# Side-chain variation in a minibinder directed at a Collinsella DUF5055 protein

A lone tyrosine is the only aromatic residue in the site considered here, on a DUF5055 domain-containing protein from Collinsella. Around it lies a largely helical surface rich in glycine, alanine and threonine, which faces an 85-residue minibinder. All structures are computed, so every effect on binding is a prediction rather than a measurement.

Target sequence: MAENQMIKFDYNGTTYVLEFDRESAVRAERMYDISMSELQSGKSYLAEALFTAALAKHHPKMKPSTAKTLFDLMEDKVGLYTKLTGMYAAAAGSLLDDPSDEGKAITWSEA

Starting binder: SDIDFSNPTEEDIKKLVEIAKKDPSKVFKELRKALKKSGIKENKKIFAYFFALAATISLYANNPEIDFEELLRKFRKVIKEVKNQ

Computed backbone of the complex, before any changes:
């Protein structure tokens, strides 16, 4: 399912890409304390963290100071937060889903 | 509370903001309950839209300088997108 949305922006001749997939959503939790439950809190400091985590898929070597500089310059940070939160939720919300192809599903039992 | 998906109102979002001030984790649950009552089936896109809306409502509840009219526009846009699924 093509739930991947990208946000692209240009700054000083470089194109930057914001995107979440399953792996980067997991890394967001480990690296930045981002989770579905934490985002529900509405704490504003999570906006920069979410932005930085969204850069990591396509810009894995970016320094945190660069990500902070870019975030500080972004217009419409509330709209950006809304979009990024939705992109994160789409990627992360499927982590506990049961398999859609039941013929390939693995069953398990207590031993 | 019952959100009328044909006519989402300012009062609907004000109630959600008050919920967010007390327990922000309940905002997403309230949106999903309203969806269930409406008969619209939740898919992954609606899930993400409602989660993003809930998080934004909670952000507004913590940051009253955010423009309420902008929040209302986002709310109505999300409900419209949900209806078009």
């Amino acid at each position: 399912m093509a739930e991947n949305q990208m946000i692209k922006f240009d700054y000083n001749g470089t194109t930057y890409v914001l995107e979440f997939d399953r792996e980067s959503a997991v890394r967001a939790e480990r690296m930045y304390d981002i989770s579905m439950s934490e985002l529900q809190s509405g704490k504003s400091y999570l906006a920069e963290a979410l932005f930085t985590a969204a850069l990591a898929k396509h810009h894995p070597k970016m320094k945190p100071s660069t990500a902070k500089t870019l975030f500080d310059l972004m217009e419409d940070k509330v709209g950006l937060y809304t979009k990024l939160t939705g992109m994160y939720a789409a990627a992360a919300g499927s982590l506990l889903d049961d398999p859609s192809d039941e013929g390939k599903a693995i069953t398990w039992s207590e031993a | 509370s019952d959100i009328d998906f044909s006519n989402p109102t300012e009062e609907d979002i004000k109630k959600l903001v008050e919920i967010a001030k007390k327990d922000p984790s309940k905002v997403f649950k309230e949106l999903r309950k309203a969806l269930k009552k409406s008969g619209i089936k939740e898919n992954k896109k609606i899930f993400a839209y409602f989660f993003a809306l809930a998080a934004t409502i909670s952000l507004y509840a913590n940051n009253p300088e955010i423009d309420f009219e902008e929040l209302l526009r986002k709310f109505r846009k999300v409900i419209k997108e949900v209806k078009n699924q």

The binder initially engages mainly through helix 3. Its F51 lies against target M36, L39, Q40, T85 and A89, while its A55 and L59 meet the tyrosine, Y81. Binder K44 forms a salt bridge with target D97, and binder T56 hydrogen-bonds to target T82. Mutations are always in the binder, and each variant is built on and compared with the baseline, the best design to that point.

1. Consider S25R/N43S/A52G. Predicted affinity is about level with the baseline, which is retained. In helix 3, A52 rests on target T82 and T85, whereas glycine, lacking the methyl group, only grazes these and G86. Binder A55 gains contact with target T85, and binder F47 with target A89. Position 25 remains marginal, and loop position 43 has no stable target partner.

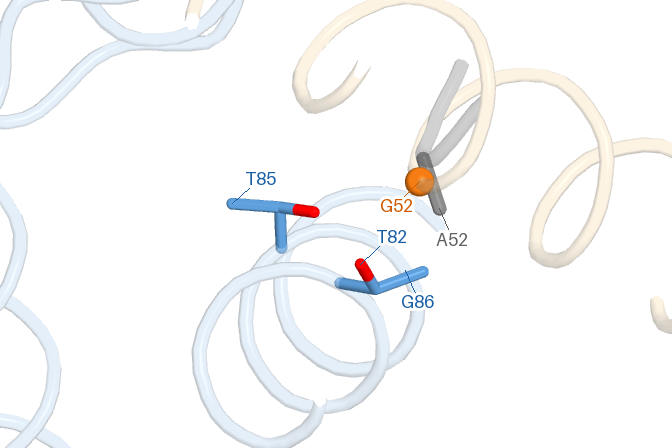
A52G beside target T82, T85 and G86, with the old side chain in gray, the new in orange and target residues in blue. Here and below, any dashes link polar atoms that lie close in one sampled model; the description keeps to bonds found in a majority of the models.

2. Following A52G/S58I/N63E, the target is predicted to be bound far worse. In the baseline, binder S58 hydrogen-bonds to the backbone of target Q40, and the binder's loop residue N63 brushes target G42 and S44. The variant cannot be placed reliably, so its contacts offer no explanation and no single mutation can be blamed.

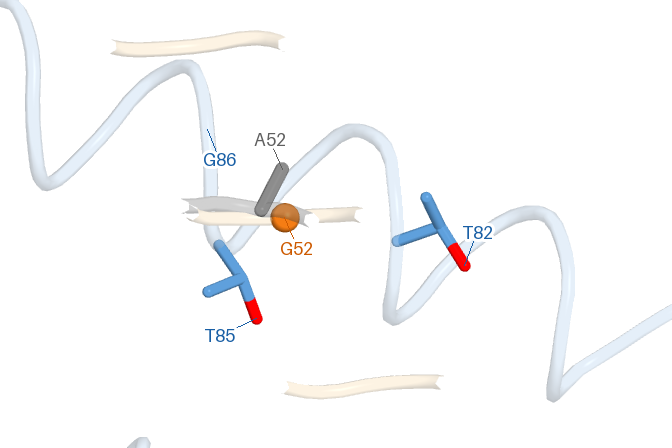
A52G with target T82, T85 and G86.

3. The computed outcome for A48P/A52S is a large loss. Both helix 3 positions keep their partners: P48 meets target G86 and A90, adding A89, and S52 stays on target T82 and T85. Farther along, binder L59 leaves target G42 and S44. Proline may distort the helix, and the serine hydroxyl may be costly to bury.

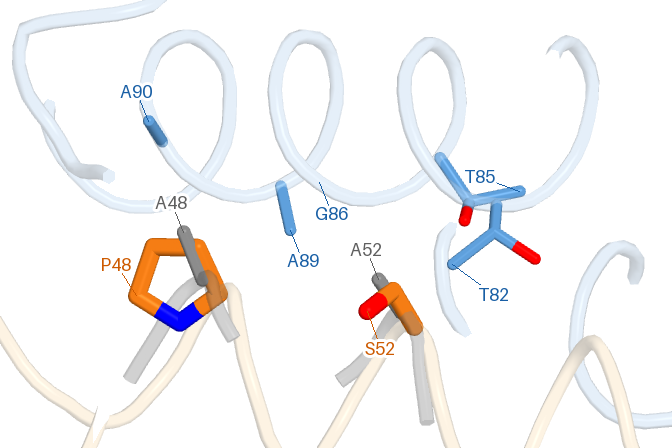
A48P/A52S with target T82, T85, G86, A89 and A90.

4. Adding F28Q/A48W/I66L is expected to make binding much weaker. Where A48 sits on target G86 and A90, tryptophan spreads over M36, A89, A90 and G93. Binder F47 loses target M36 and binder A55 loses target Y81, suggesting that the bulky ring displaces useful packing. Loop position 66 loosens its hold on target V78, while position 28 still skims target Q40.

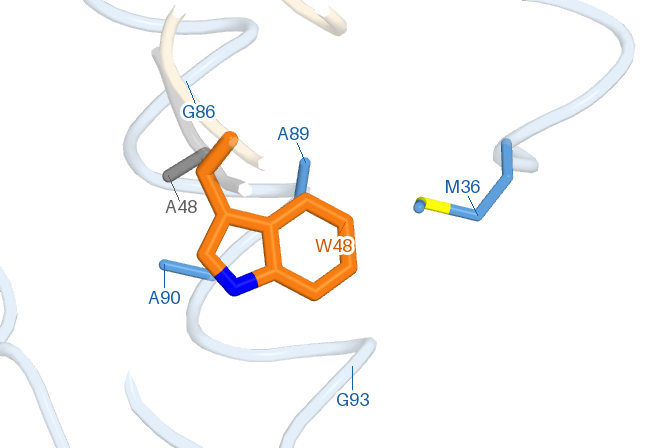
A48W with target M36, G86, A89, A90 and G93.

5. Consider A52G/L71I/K74Q. Predicted affinity is raised, and this variant becomes the baseline. In helix 4, Q74 settles against target T82, which lysine only brushed, and I71 comes just within reach of target V78. G52 again accompanies contact between binder A55 and target T85, perhaps by letting the helices approach. Since A52G brings no net gain in variant 1, the helix 4 mutations plausibly contribute, although neither is isolated.

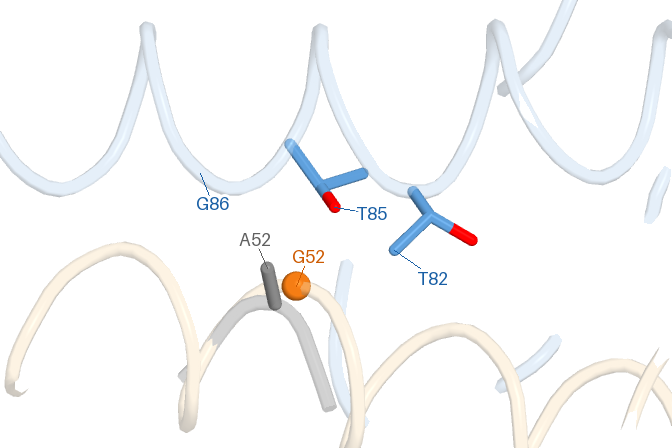
A52G alongside target T82, T85 and G86.

6. Following Y49R/F51L/L53Y/N63A, the target is expected to be bound far worse, and no dependable complex emerges. Binder Y49, L53 and N63 make only glancing contacts in the baseline, whereas F51 spans the target from M36, L39 and Q40 to T85 and A89. Loss of that broad aromatic face is a likely cause, though the other mutations may share in it.

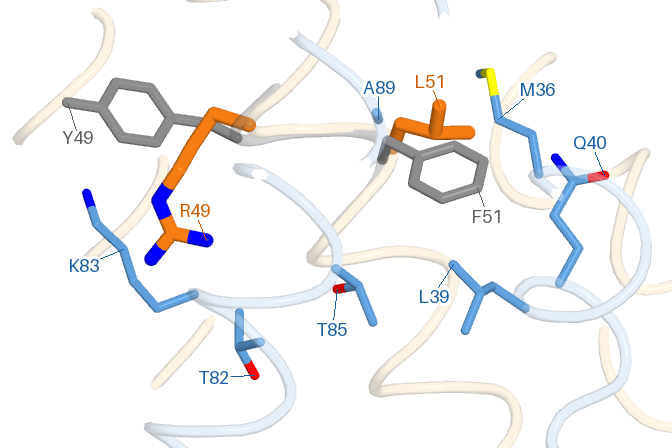
F51L and Y49R, overlaid on the earlier design's pose, with target M36, L39, Q40, T82, K83, T85 and A89.

7. The predicted outcome for A55L/Q74R is a large loss. The baseline fits its small A55 against target Y81 and T85, and its Q74 against target T82. Leucine may overfill the first space, and arginine returns a positive charge to the second. With the variant's placement uncertain, both explanations remain inferences.

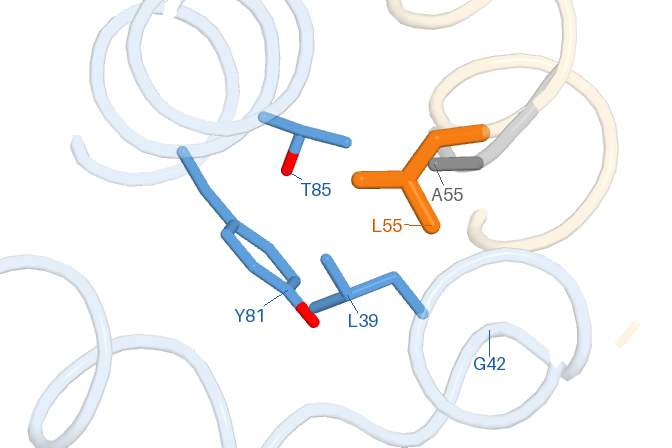
A55L with target L39, G42, Y81 and T85.

8. Adding F47Y/A55L/S58N is predicted to weaken binding greatly, leaving no well-defined bound arrangement. The mutations add a hydroxyl to the ring that meets target M36 and A89, enlarge the residue facing target Y81, and replace the serine bonded to target Q40. A55L is shared with variant 7, which strengthens the case for crowding at position 55 without proving it.

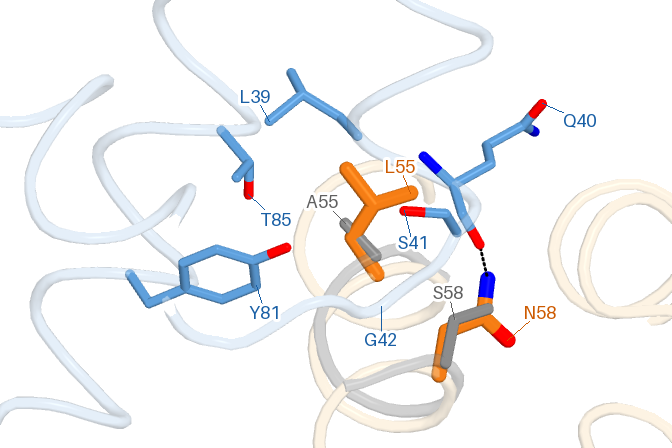
A55L and S58N with target L39, Q40, S41, G42, Y81 and T85.

9. Consider S58I/E70A. Modelled affinity is raised, and both mutations are carried forward. I58 exchanges a hydrogen bond to the backbone of target Q40 for packing against that residue. In helix 4, A70 keeps contact with target V78 while removing a negative charge close to target D76. Better packing, relief of repulsion or both could account for the gain. With G52 and I58 now coexisting, N63E becomes the suspect in variant 2, although the backgrounds differ.

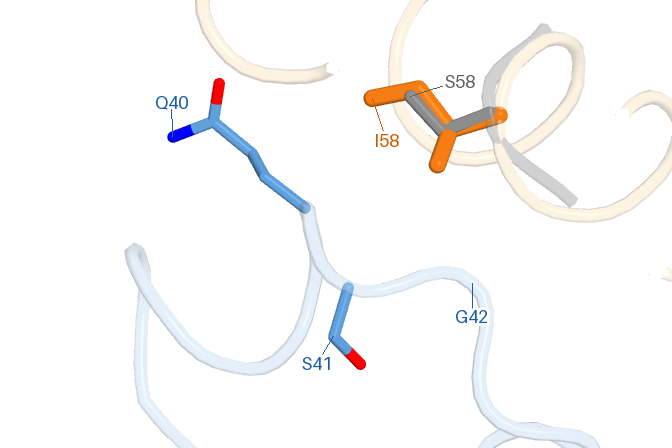
S58I with target Q40, S41 and G42.

10. Following A48R/Y49Q, the target is predicted to be bound far worse. Position 48 shifts from target G86 to A89 and A90, and binder F47 loses target M36, just as it does with tryptophan at 48. Position 49 has no lasting contact before or after. The repetition suggests that the surface at target G86 suits a small partner.

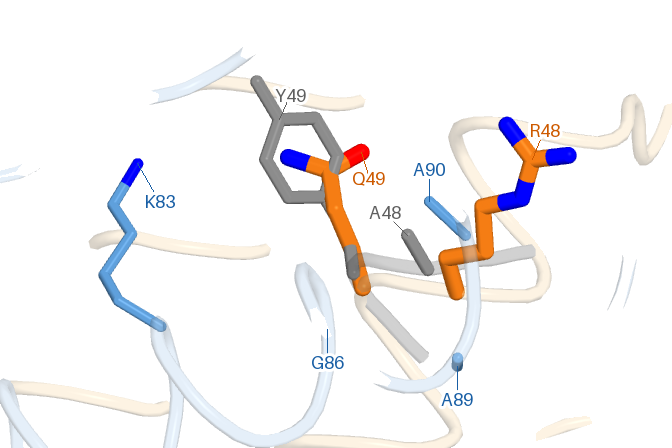
A48R/Y49Q with target K83, G86, A89 and A90.

11. The modelled outcome for S25I/N62P/I71A is a large loss, with no reliable placement. In the baseline, binder N62 lies against target G42, while binder S25 and I71 lightly touch target Q40 and V78, respectively. Proline lacks both asparagine's side-chain amide and a backbone NH, so it could disturb the end of helix 3. I71A might also loosen the binder's own fold.

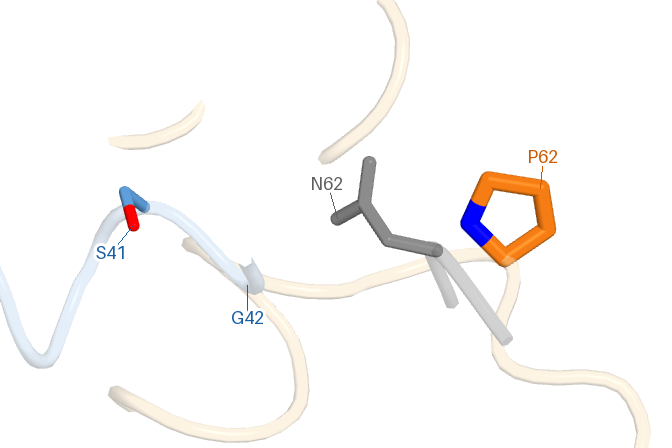
N62P, overlaid on the earlier design's pose, with target S41 and G42.

12. Adding P24R/F51L/Q74R is expected to make binding much weaker. L51 retains target M36 and A89 but no longer reaches L39 or Q40, and R74 retains target G79 and T82 but gives up V78. R24 gains target S41, while binder F47 slips from target M36. Both F51L and Q74R also occur in earlier large losses, so either may be responsible.

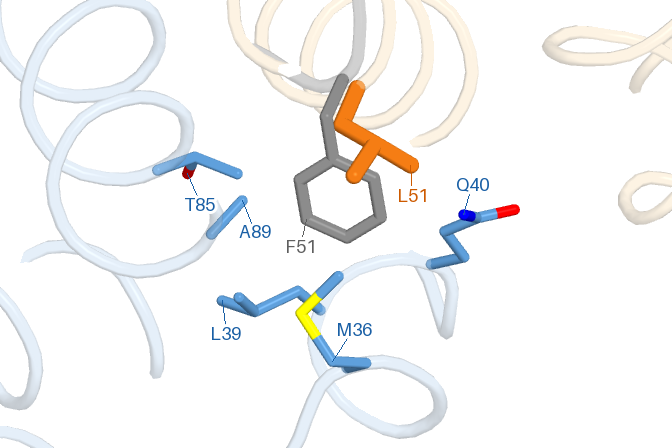
F51L with target M36, L39, Q40, T85 and A89.

13. Consider K44H/L59W. Predicted affinity is lowered relative to the baseline. Histidine, shorter than lysine and mostly neutral, forfeits the salt bridge to target D97. W59 stays on target Y81 but trades G42 for A47 and V78. The large ring thus finds room, and the loss could reflect either the missing charge pair or the altered packing.

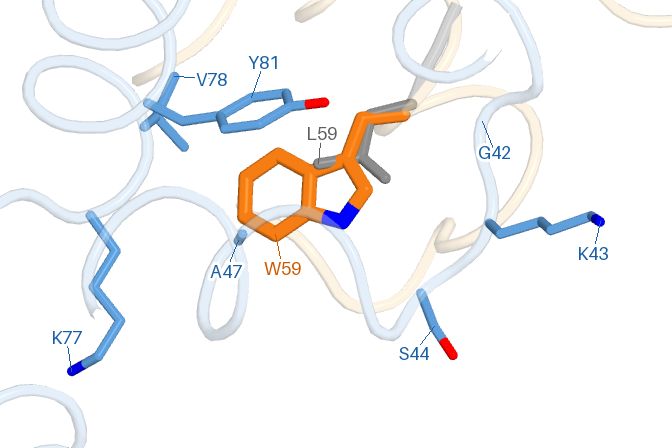
L59W with target G42, K43, S44, A47, K77, V78 and Y81.

14. Following P24R/G52D/I58R/L59E, the target is expected to be bound far worse, and the complex is poorly defined. P24 is peripheral, but the other mutations place charges where the baseline approaches uncharged target residues: position 52 by T82, T85 and G86, position 58 on Q40, and position 59 on G42 and Y81. Stripping water from those charges is probably costly, and aspartate may also be too large for position 52.

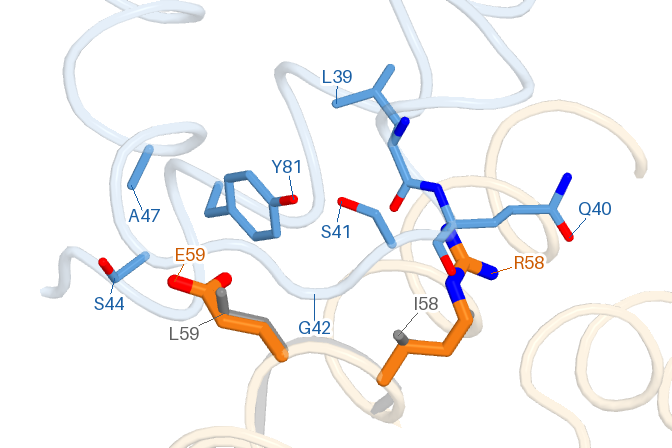
I58R and L59E, overlaid on the earlier design's pose, with target L39, Q40, S41, G42, S44, A47 and Y81.

15. The predicted outcome for S25N/L53F/A70V is a wash, and the baseline stands. V70 rests on target V78 as alanine does, while positions 25 and 53 still only graze target Q40 and T82, respectively. These edge positions appear tolerant. Binder K44 loses its bridge to target D97 as binder F47 gains target A89, suggesting that the bridge is dispensable or can be compensated.

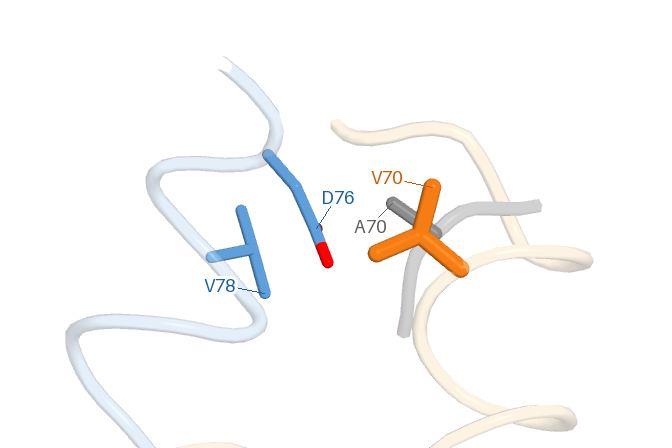
A70V with target D76 and V78.

16. Adding F51L/L53F/T56A is predicted to make binding much weaker. L51 again falls short of target L39, and A56 cannot supply threonine's hydrogen bond to target T82. A new salt bridge from binder R73 to target D76 does not rescue the design. Because L53F remains marginal and is tolerated in variant 15, F51L and T56A are the likelier causes.

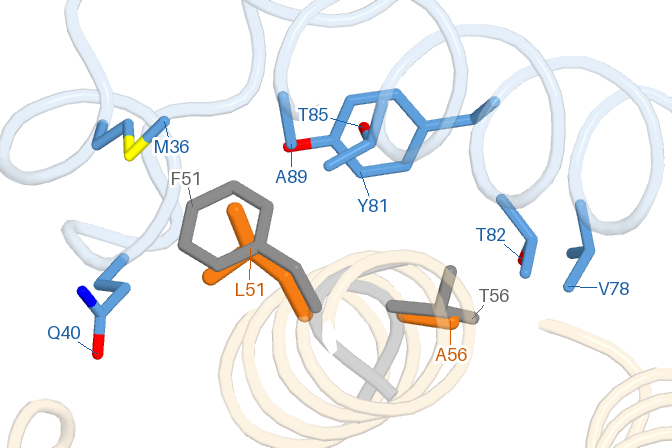
F51L and T56A with target M36, Q40, V78, Y81, T82, T85 and A89.

17. Consider S25R/K33E/K36R/L59Q. Computed affinity is raised, giving a new baseline. Q59 preserves leucine's packing against target G42 and Y81 and adds a hydrogen bond to the backbone of target K43. Binder N62 now bonds to the backbone of target S41 and G42, although binder N63 loses its bond to G42. In helix 2, R25 only brushes target Q40, and positions 33 and 36 make no persistent contact. Glutamine's fit to the loop is an attractive explanation, but it is not tested alone.

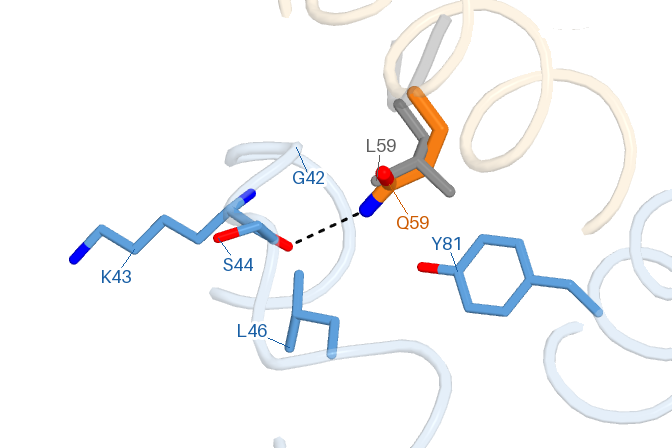
L59Q with target G42, K43, S44, L46 and Y81.

18. Following G52T/Q59I, the target is predicted to be bound far worse, with no trustworthy bound geometry. Isoleucine has no amide to sustain the bond to target K43, and threonine puts a branched side chain where glycine lies close to target T82, T85 and G86. Since earlier baselines accommodate a nonpolar leucine at 59, crowding at 52 may matter more.

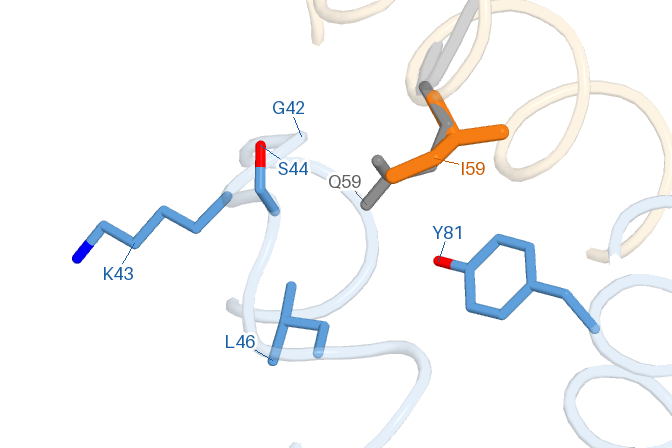
Q59I with target G42, K43, S44, L46 and Y81.

The best design overall is variant 17, which carries S25R/K33E/K36R/A52G/S58I/L59Q/E70A/L71I/K74Q relative to the start. It is predicted to bind far better than the starting design, and its interface is modelled with confidence.

Final binder: SDIDFSNPTEEDIKKLVEIAKKDPRKVFKELREALRKSGIKENKKIFAYFFGLAATIIQYANNPEIDFEAILRQFRKVIKEVKNQ

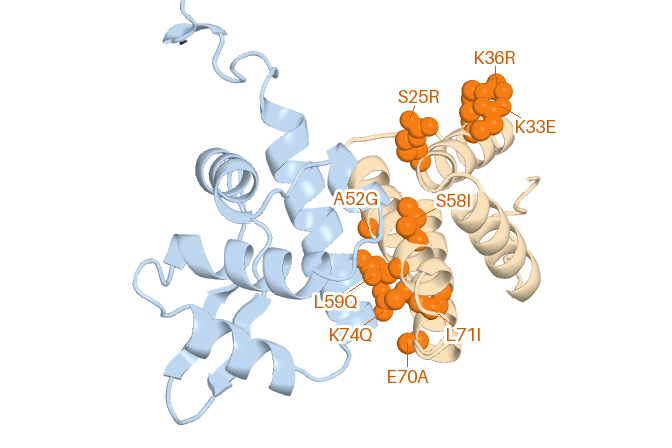
The final complex, with the target in pale blue, the binder in pale orange and side chains that differ from the start as orange spheres.

Because the mutations come in groups, the preferences of this target are inferred. The predictions favor an interface carried by binder helix 3, with phenylalanine at 51 spanning target M36, L39, Q40, T85 and A89, and binder F47 also covering M36. Small residues belong where the helices meet: alanine at 48 against target G86, glycine or alanine at 52, and alanine at 55 against target Y81 and T85.

Polar side chains are favored where they have a partner: threonine at 56 for target T82, glutamine at 59 and asparagine at 62 for the target backbone from S41 to K43, and, less certainly, lysine at 44 for target D97. Isoleucine at 58 suits target Q40. On helix 4, the models prefer neutral residues near target V78, with alanine or valine at 70 and glutamine at 74.

The predictions argue against bulk at binder positions 48, 52 and 55, leucine at 51, proline in helix 3, charges against the uncharged center of the site, and an acidic residue beside target D76.